An aspartate near the end of a surface helix lies at the centre of the site considered here on muconolactone Delta-isomerase. The binder is a 78-residue helical minibinder. Nothing is measured experimentally: all structures and binding effects are computational predictions.

Target sequence: MSMMEFMVLIKNTFPATGDKELLAKLTKEESARASVLADSGTIKKIWRRPGQKSNVGIWSALDATELHQAIASLPFFPWLEIEVWPLAEHPNDPKRYGDLK

Starting binder: MLTEEEREAERIRAEAPPIIAKVKKLEYETAEDVLAELEKLLKEGGLEKYTAEEVYMVFRKELKPIFRRIRERRERRS

The two are predicted to dock like this:
């Protein structure tokens, strides 16, 4: 079984007028959960999108179901707008010249 | 001047090392299994006032080898 990779774009829509204590709690919990996902290999790389409450990352999962479960485990999930692009191997990937074949 | 969050992290660093040592002696299949064991040991050690994730974040560097091994197993199974 090969691990799949996905581009995951996340926008956090938690309202600016929302409960400040809840926001602080969720932010702390989100950081912890994201750190676990990164350390265990589910999140491979993540970047902030400048000027936005948004990030883009490369996530690894066996399939769409596993990916969904990982995304749904994020504390902010009810407020997240998420776009997912499944990614396939490309013959011109520079990595091909170094490791495989 | 430390914030309350920073003071809690210092208490965790002082109190949880025996728990972390026990966690590091086992092998795990998933990140969830690591967090479940951490939660169990915190409860057994009278430290249930801290969540597993709070303790994980304080000791993330020390626990990184466990998670690296989990990550490597995932990648080798592909």
């Amino acid at each position: 079984m090969s691990m799949m990779e996905f581009m995951v774009l996340i926008k956090n829509t938690f309202p600016a007028t929302g409960d400040k204590e809840l926001l602080a709690k969720l932010t702390k919990e989100e950081s912890a959960r994201a750190s676990v996902l990164a350390d265990s290999g589910t999140i491979k790389k993540i970047w902030r999108r400048p000027g936005q409450k948004s990030n883009v990352g490369i996530w690894s999962a066996l399939d769409a179901t596993e990916l969904h479960q990982a995304i749904a485990s994020l504390p902010f999930f009810p407020w997240l707008e998420i776009e997912v692009w499944p990614l396939a191997e490309h013959p011109n990937d520079p990595k091909r010249y170094g490791d495989l074949k | 001047m430390l914030t309350e969050e920073e003071r809690e992290a210092e208490r965790i660093r002082a109190e949880a090392p025996p728990i972390i040592a026990k966690v590091k002696k086992l092998e795990y299949e998933t990140a969830e299994d690591v967090l479940a064991e951490l939660e169990k040991l915190l409860k057994e050690g009278g430290l249930e006032k801290y969540t597993a994730e709070e303790v994980y974040m304080v000791f993330r560097k020390e626990l990184k080898p466990i998670f690296r091994r989990i990550r490597e197993r995932r990648e080798r199974r592909s």

Initially, binder Tyr56, Arg60, Phe67 and Arg71, all on the third helix, surround that aspartate, target Asp39. Binder Leu35 and Met57 cover target Val36 and Ala32, respectively, while the binder's tail meets the target's N-terminus.

If alanine is introduced in place of both Met57 and Arg77, predicted binding weakens sharply. Binder Met57 originally rests against target Ala32 and Ser35, whereas Arg77 only grazes target Met1. The mutant cannot be placed reliably. Lost packing at position 57 is the likelier cause, though the mutations are not separated.

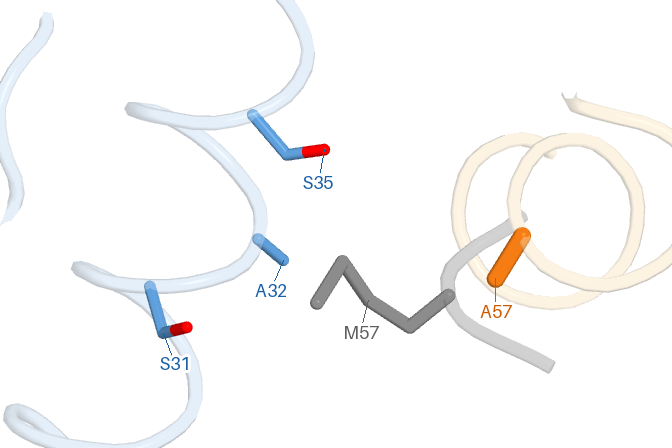
Alanine (orange) in place of binder Met57 (gray), with target Ser31, Ala32 and Ser35 in blue. These views use one predicted model apiece and draw its polar contacts as dashes; a bond that most other predictions lack is treated as absent in the text.

Our model suggests that isoleucine in place of Tyr56, with leucine in place of Arg60, greatly hinders recognition of the target. Both original residues hydrogen-bond to target Ser35 and engage target Asp39, the arginine through a salt bridge. Aliphatic side chains cannot make these bonds, which may explain why no dependable pose emerges.

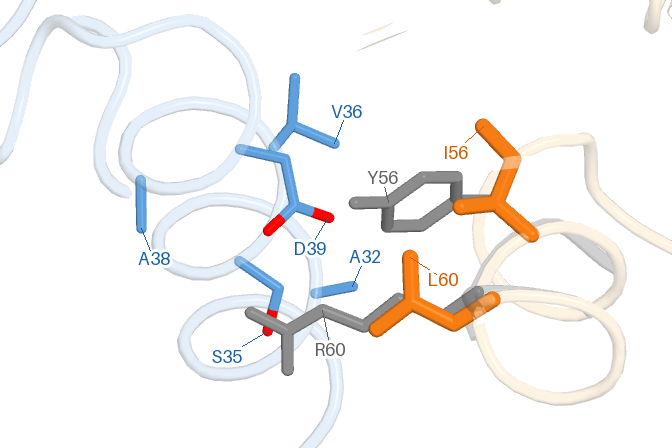
Binder Ile56 and Leu60 overlaid on the earlier pose, near target Ser35, Val36 and Asp39.

Judged against the working design, the mutant with threonine in place of Arg71 and valine in place of Ser78 has a looser predicted hold. Threonine bonds to the backbone of target Ser40 but gives up arginine's bond to target Asp39 and its packing on target Ser40 and Gly41. Valine touches only target Met1. Either loss could contribute.

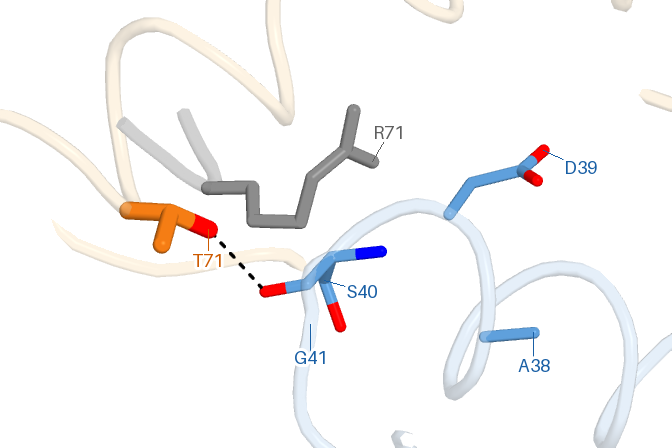
Threonine in place of binder Arg71, beside target Asp39, Ser40 and Gly41.

Per the model, leucine in place of Ser78 probably leaves affinity about the same. The binder's last residue trades a backbone hydrogen bond with target Met1 and contact with target Ser2 and Met3 for packing on target Met1 and Ser2, apparently an even exchange. The starting binder remains the working design.

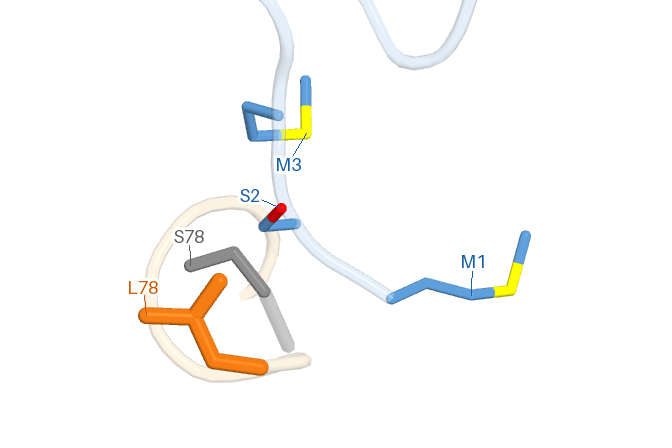
Leucine in place of binder Ser78, with target Met1, Ser2 and Met3.

With lysine in place of Glu5 and isoleucine in place of Glu75, binding is expected to weaken. These binder glutamates lie at the fringe, near target Lys28 and Lys44, respectively. The new lysine finds no steady partner, and isoleucine merely brushes target Met1 and Met3. Removing negative charge near target lysines plausibly costs attraction.

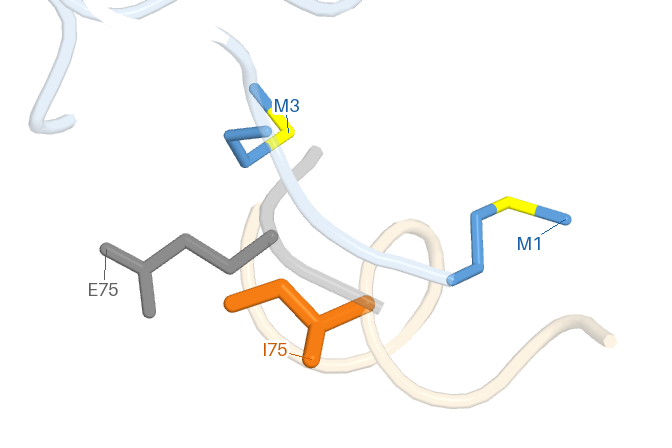
Isoleucine in place of binder Glu75 near target Met1 and Met3, with the old binder overlaid on the new pose.

The model suggests that glutamine in place of Glu32, with aspartate in place of Glu54, hinders recognition. Binder Asp54 keeps the salt bridge to target Lys28, but neutral Gln32, on the binder's second helix, loses the one to target Arg33. That loss is the more evident explanation, although it is not tested alone.

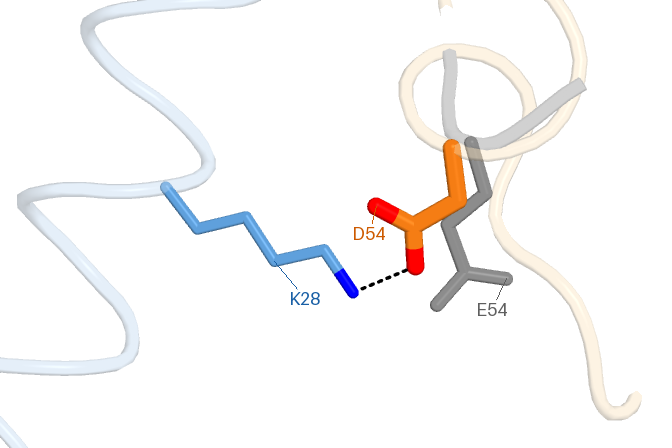
Aspartate in place of binder Glu54, with target Lys28.

Relative to the working design, the modelled hold is looser with lysine in place of Glu5 and threonine in place of Glu53. Position 5 again loses its slight contact with target Lys28, and position 53 no longer skims target Glu29 and Arg33. Both lysine-bearing mutants fare worse, consistent with charge repulsion, but neither isolates it.

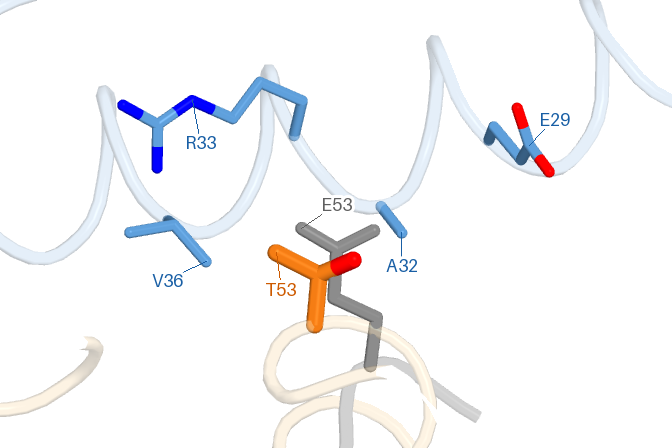
Threonine in place of binder Glu53, near target Glu29, Ala32 and Arg33.

Per the model, leucine in place of Phe67 probably boosts affinity. Leucine keeps the packing on target Asp39 and Ser40, and binder Tyr56, Arg60 and Lys64 now also pack against that aspartate. The smaller side chain may let its neighbours settle there, outweighing hydrogen bonds lost by binder Arg71 and Arg74. This mutant becomes the working design.

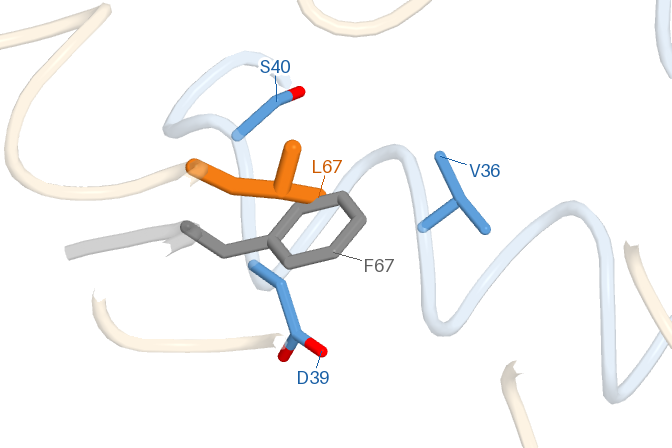
Leucine in place of binder Phe67, with target Val36, Asp39 and Ser40.

If the binder takes lysine in place of Arg60 and phenylalanine in place of Ser78, predicted binding weakens greatly. Lysine preserves the polar bonds to target Ser35 and Asp39 but not the packing against them. Phenylalanine still touches target Met1, without serine's hydrogen bonds. Arginine's broad guanidinium group may matter, though the tail could share responsibility.

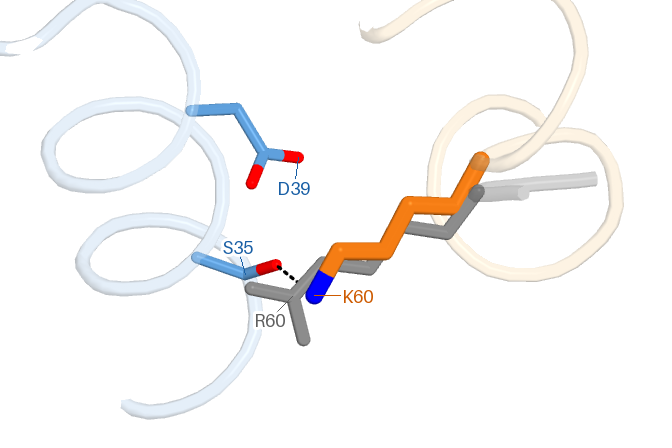
Lysine in place of binder Arg60, with target Ser35 and Asp39.

Our model suggests that phenylalanine in place of Glu8, with aspartate in place of Lys64, severely hinders recognition. Beforehand, binder Glu8 lies near target Lys28 and binder Lys64 leans on target Asp39; afterwards, no trustworthy pose is found. An acid facing the target's aspartate would be repelled, and attraction to its lysine may also be lost.

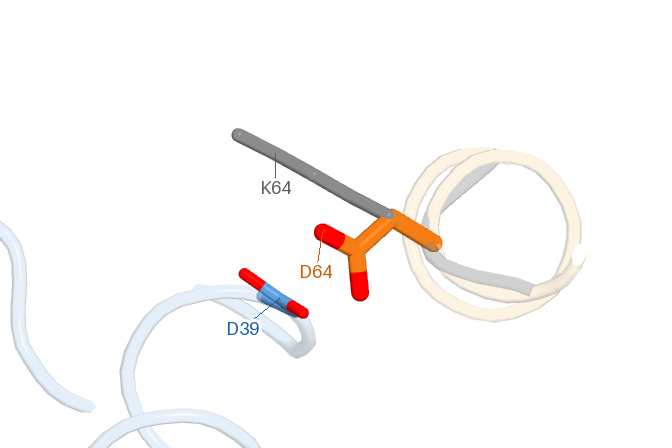
Aspartate in place of binder Lys64, overlaid on the earlier pose beside target Asp39.

Judged against the working design, the mutant with aspartate in place of Glu5 and leucine in place of Glu53 has a firmer predicted hold. In the working design, these glutamates now form salt bridges with target Lys28 and Arg33, respectively. Aspartate retains the first, while leucine exchanges the second for packing on target Ala32. Covering that small nonpolar residue may be the gain, and both mutations are carried forward.

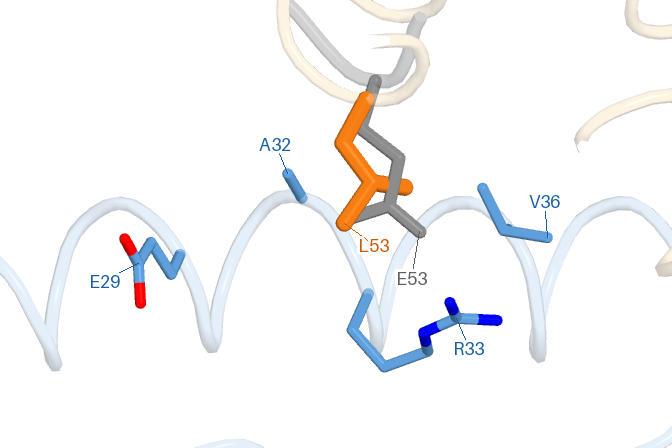
Leucine in place of binder Glu53, near target Ala32, Arg33 and Val36.

Per the model, phenylalanine in place of Tyr28, with alanine in place of Arg76, probably does not alter affinity. Neither binder position, one in a loop and one on the third helix, contacts the target steadily before or after. The mutations are not kept.

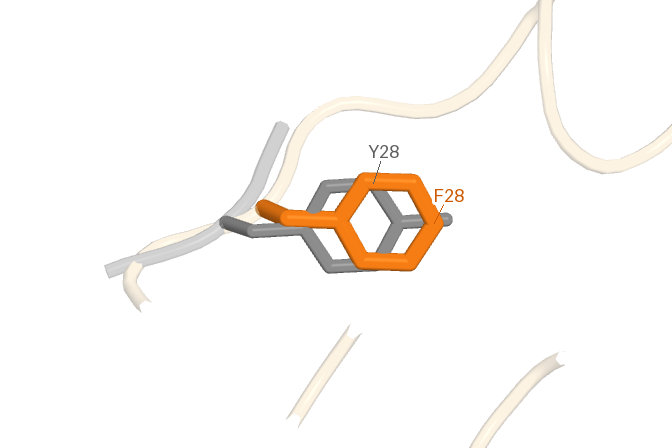
Phenylalanine in place of binder Tyr28, with no target residue close enough to draw.

If glutamine is introduced in place of Leu35 and tryptophan in place of Glu54, computed binding weakens markedly. Binder position 35 abandons target Val36 for a hydrogen bond to target Gln69. Position 54, formerly just within reach of target Lys28, now presses on target Arg33 and Val36. The pose shifts, suggesting that the added polarity, the bulk or both disturb the fit.

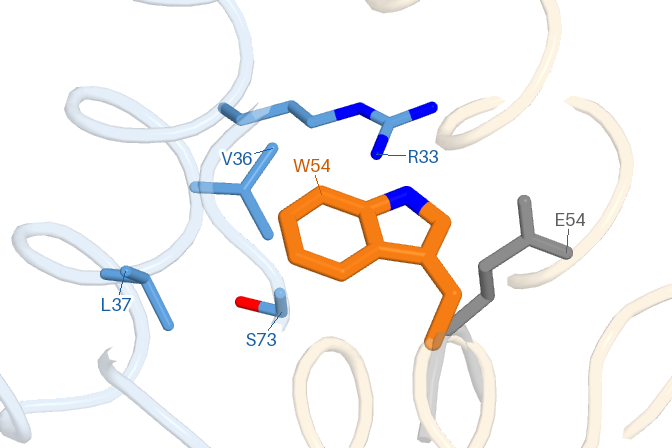
Tryptophan in place of binder Glu54 near target Arg33 and Val36, with the old binder overlaid on the new pose.

The model suggests that valine in place of Met57, with leucine in place of Ser78, enhances recognition. Valine releases target Ser35 but still covers target Ala32. Leucine extends the tail's contact from target Met1 to target Ser2, Met3 and Leu62. The same leucine is neutral in the starting binder, so the gain may depend on valine or the intervening mutations. Both join the working design.

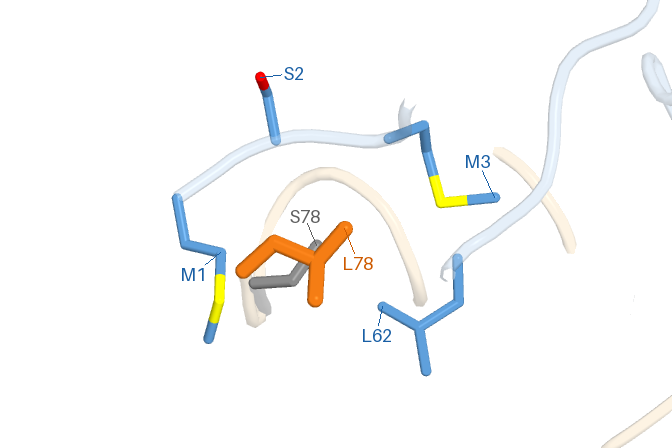
Leucine in place of binder Ser78, with target Met1, Ser2, Met3 and Leu62.

Against this working design, the predicted hold is looser with tyrosine in place of Arg74 and proline in place of Leu78. Tyrosine gives up a salt bridge to target Glu66 and lies on target Met1, Met3 and Leu62, a patch that proline largely vacates. The aromatic packing apparently does not repay these losses.

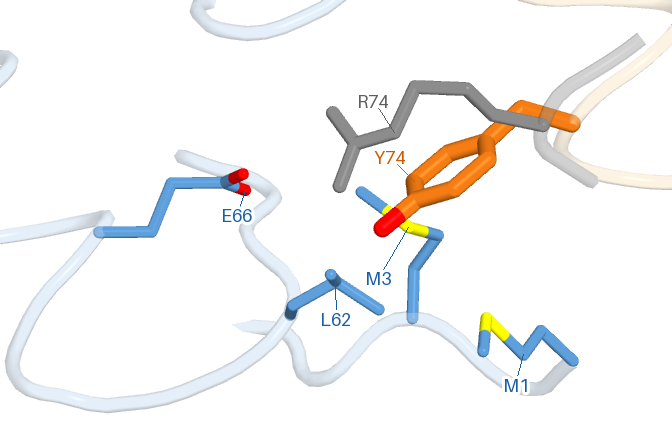
Tyrosine in place of binder Arg74, with target Met1, Met3, Leu62 and Glu66.

Per the model, methionine in place of Arg71, with glutamine in place of Arg74, probably lowers affinity. Methionine rests on target Ser40 and Gly41 but lacks arginine's hydrogen bonds to their backbones and to target Ser60. Glutamine loses the bridge to target Glu66. This region seems to need polar bonds as well as packing.

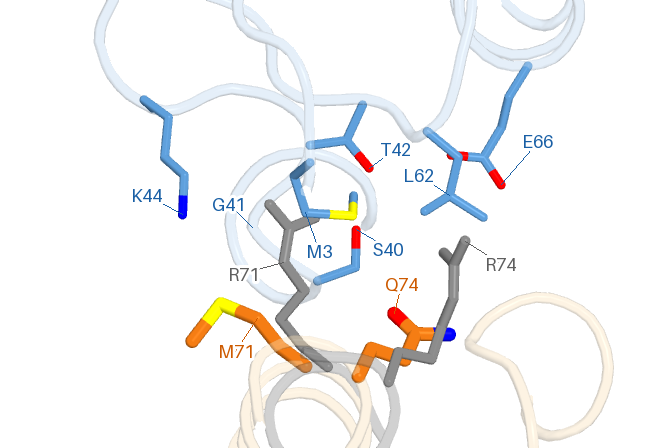
Methionine and glutamine in place of binder Arg71 and Arg74, near target Ser40, Gly41 and Glu66.

If glutamine is introduced in place of Glu54, predicted binding stays about the same. The binder glutamate by now makes only marginal contact with target Lys28, and glutamine makes no lasting contact. Binder Asp5 and Glu8 already pair with that lysine, perhaps making another acid dispensable. The mutation is not adopted.

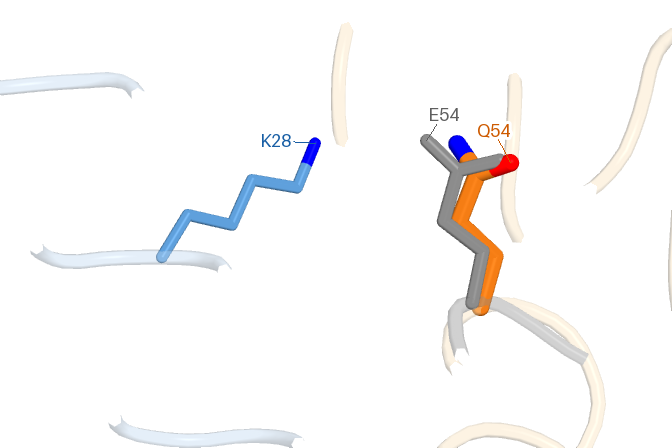
Glutamine in place of binder Glu54, with target Lys28.

The best design overall carries aspartate in place of Glu5, valine in place of Met57, and leucine in place of Glu53, Phe67 and Ser78. Its interface is modelled with confidence, and it is predicted to bind far better than the start.

Final binder: MLTEDEREAERIRAEAPPIIAKVKKLEYETAEDVLAELEKLLKEGGLEKYTALEVYVVFRKELKPILRRIRERRERRL

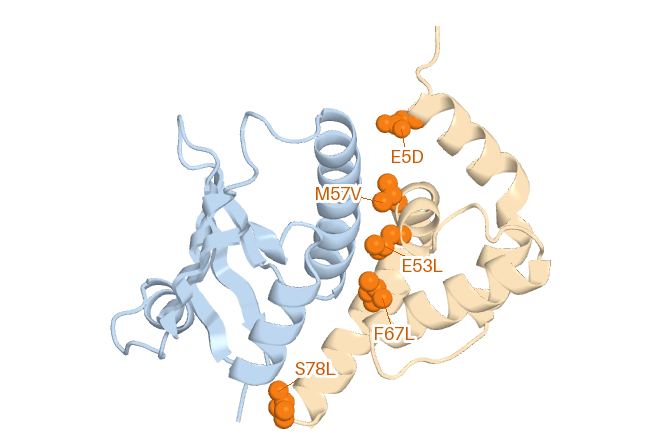
The final complex, with the target pale blue, the binder pale orange and side chains that differ from the start as orange spheres.

The predictions favor a binder that encloses target Asp39 with hydrogen-bonding Tyr56, positively charged Arg60 and Lys64, and leucine rather than phenylalanine at position 67, the one gain traced to a single mutation. Aliphatic binder residues at 35, 53 and 57 suit target Ala32 and Val36. Acids at binder positions 5, 8 and 32 complement target Lys28 and Arg33. At the other end, binder Arg71 bonds to the target backbone, binder Arg74 pairs with target Glu66, and binder Leu78 covers the target's N-terminal patch.

Because the unfavorable mutations all come in pairs, what to avoid is less certain. The predictions disfavor like charges facing target Lys28 or Asp39, replacement of the binder's interface arginines or Tyr56, alanine at 57, proline at 78, and a polar residue at 35 combined with a bulky one at 54.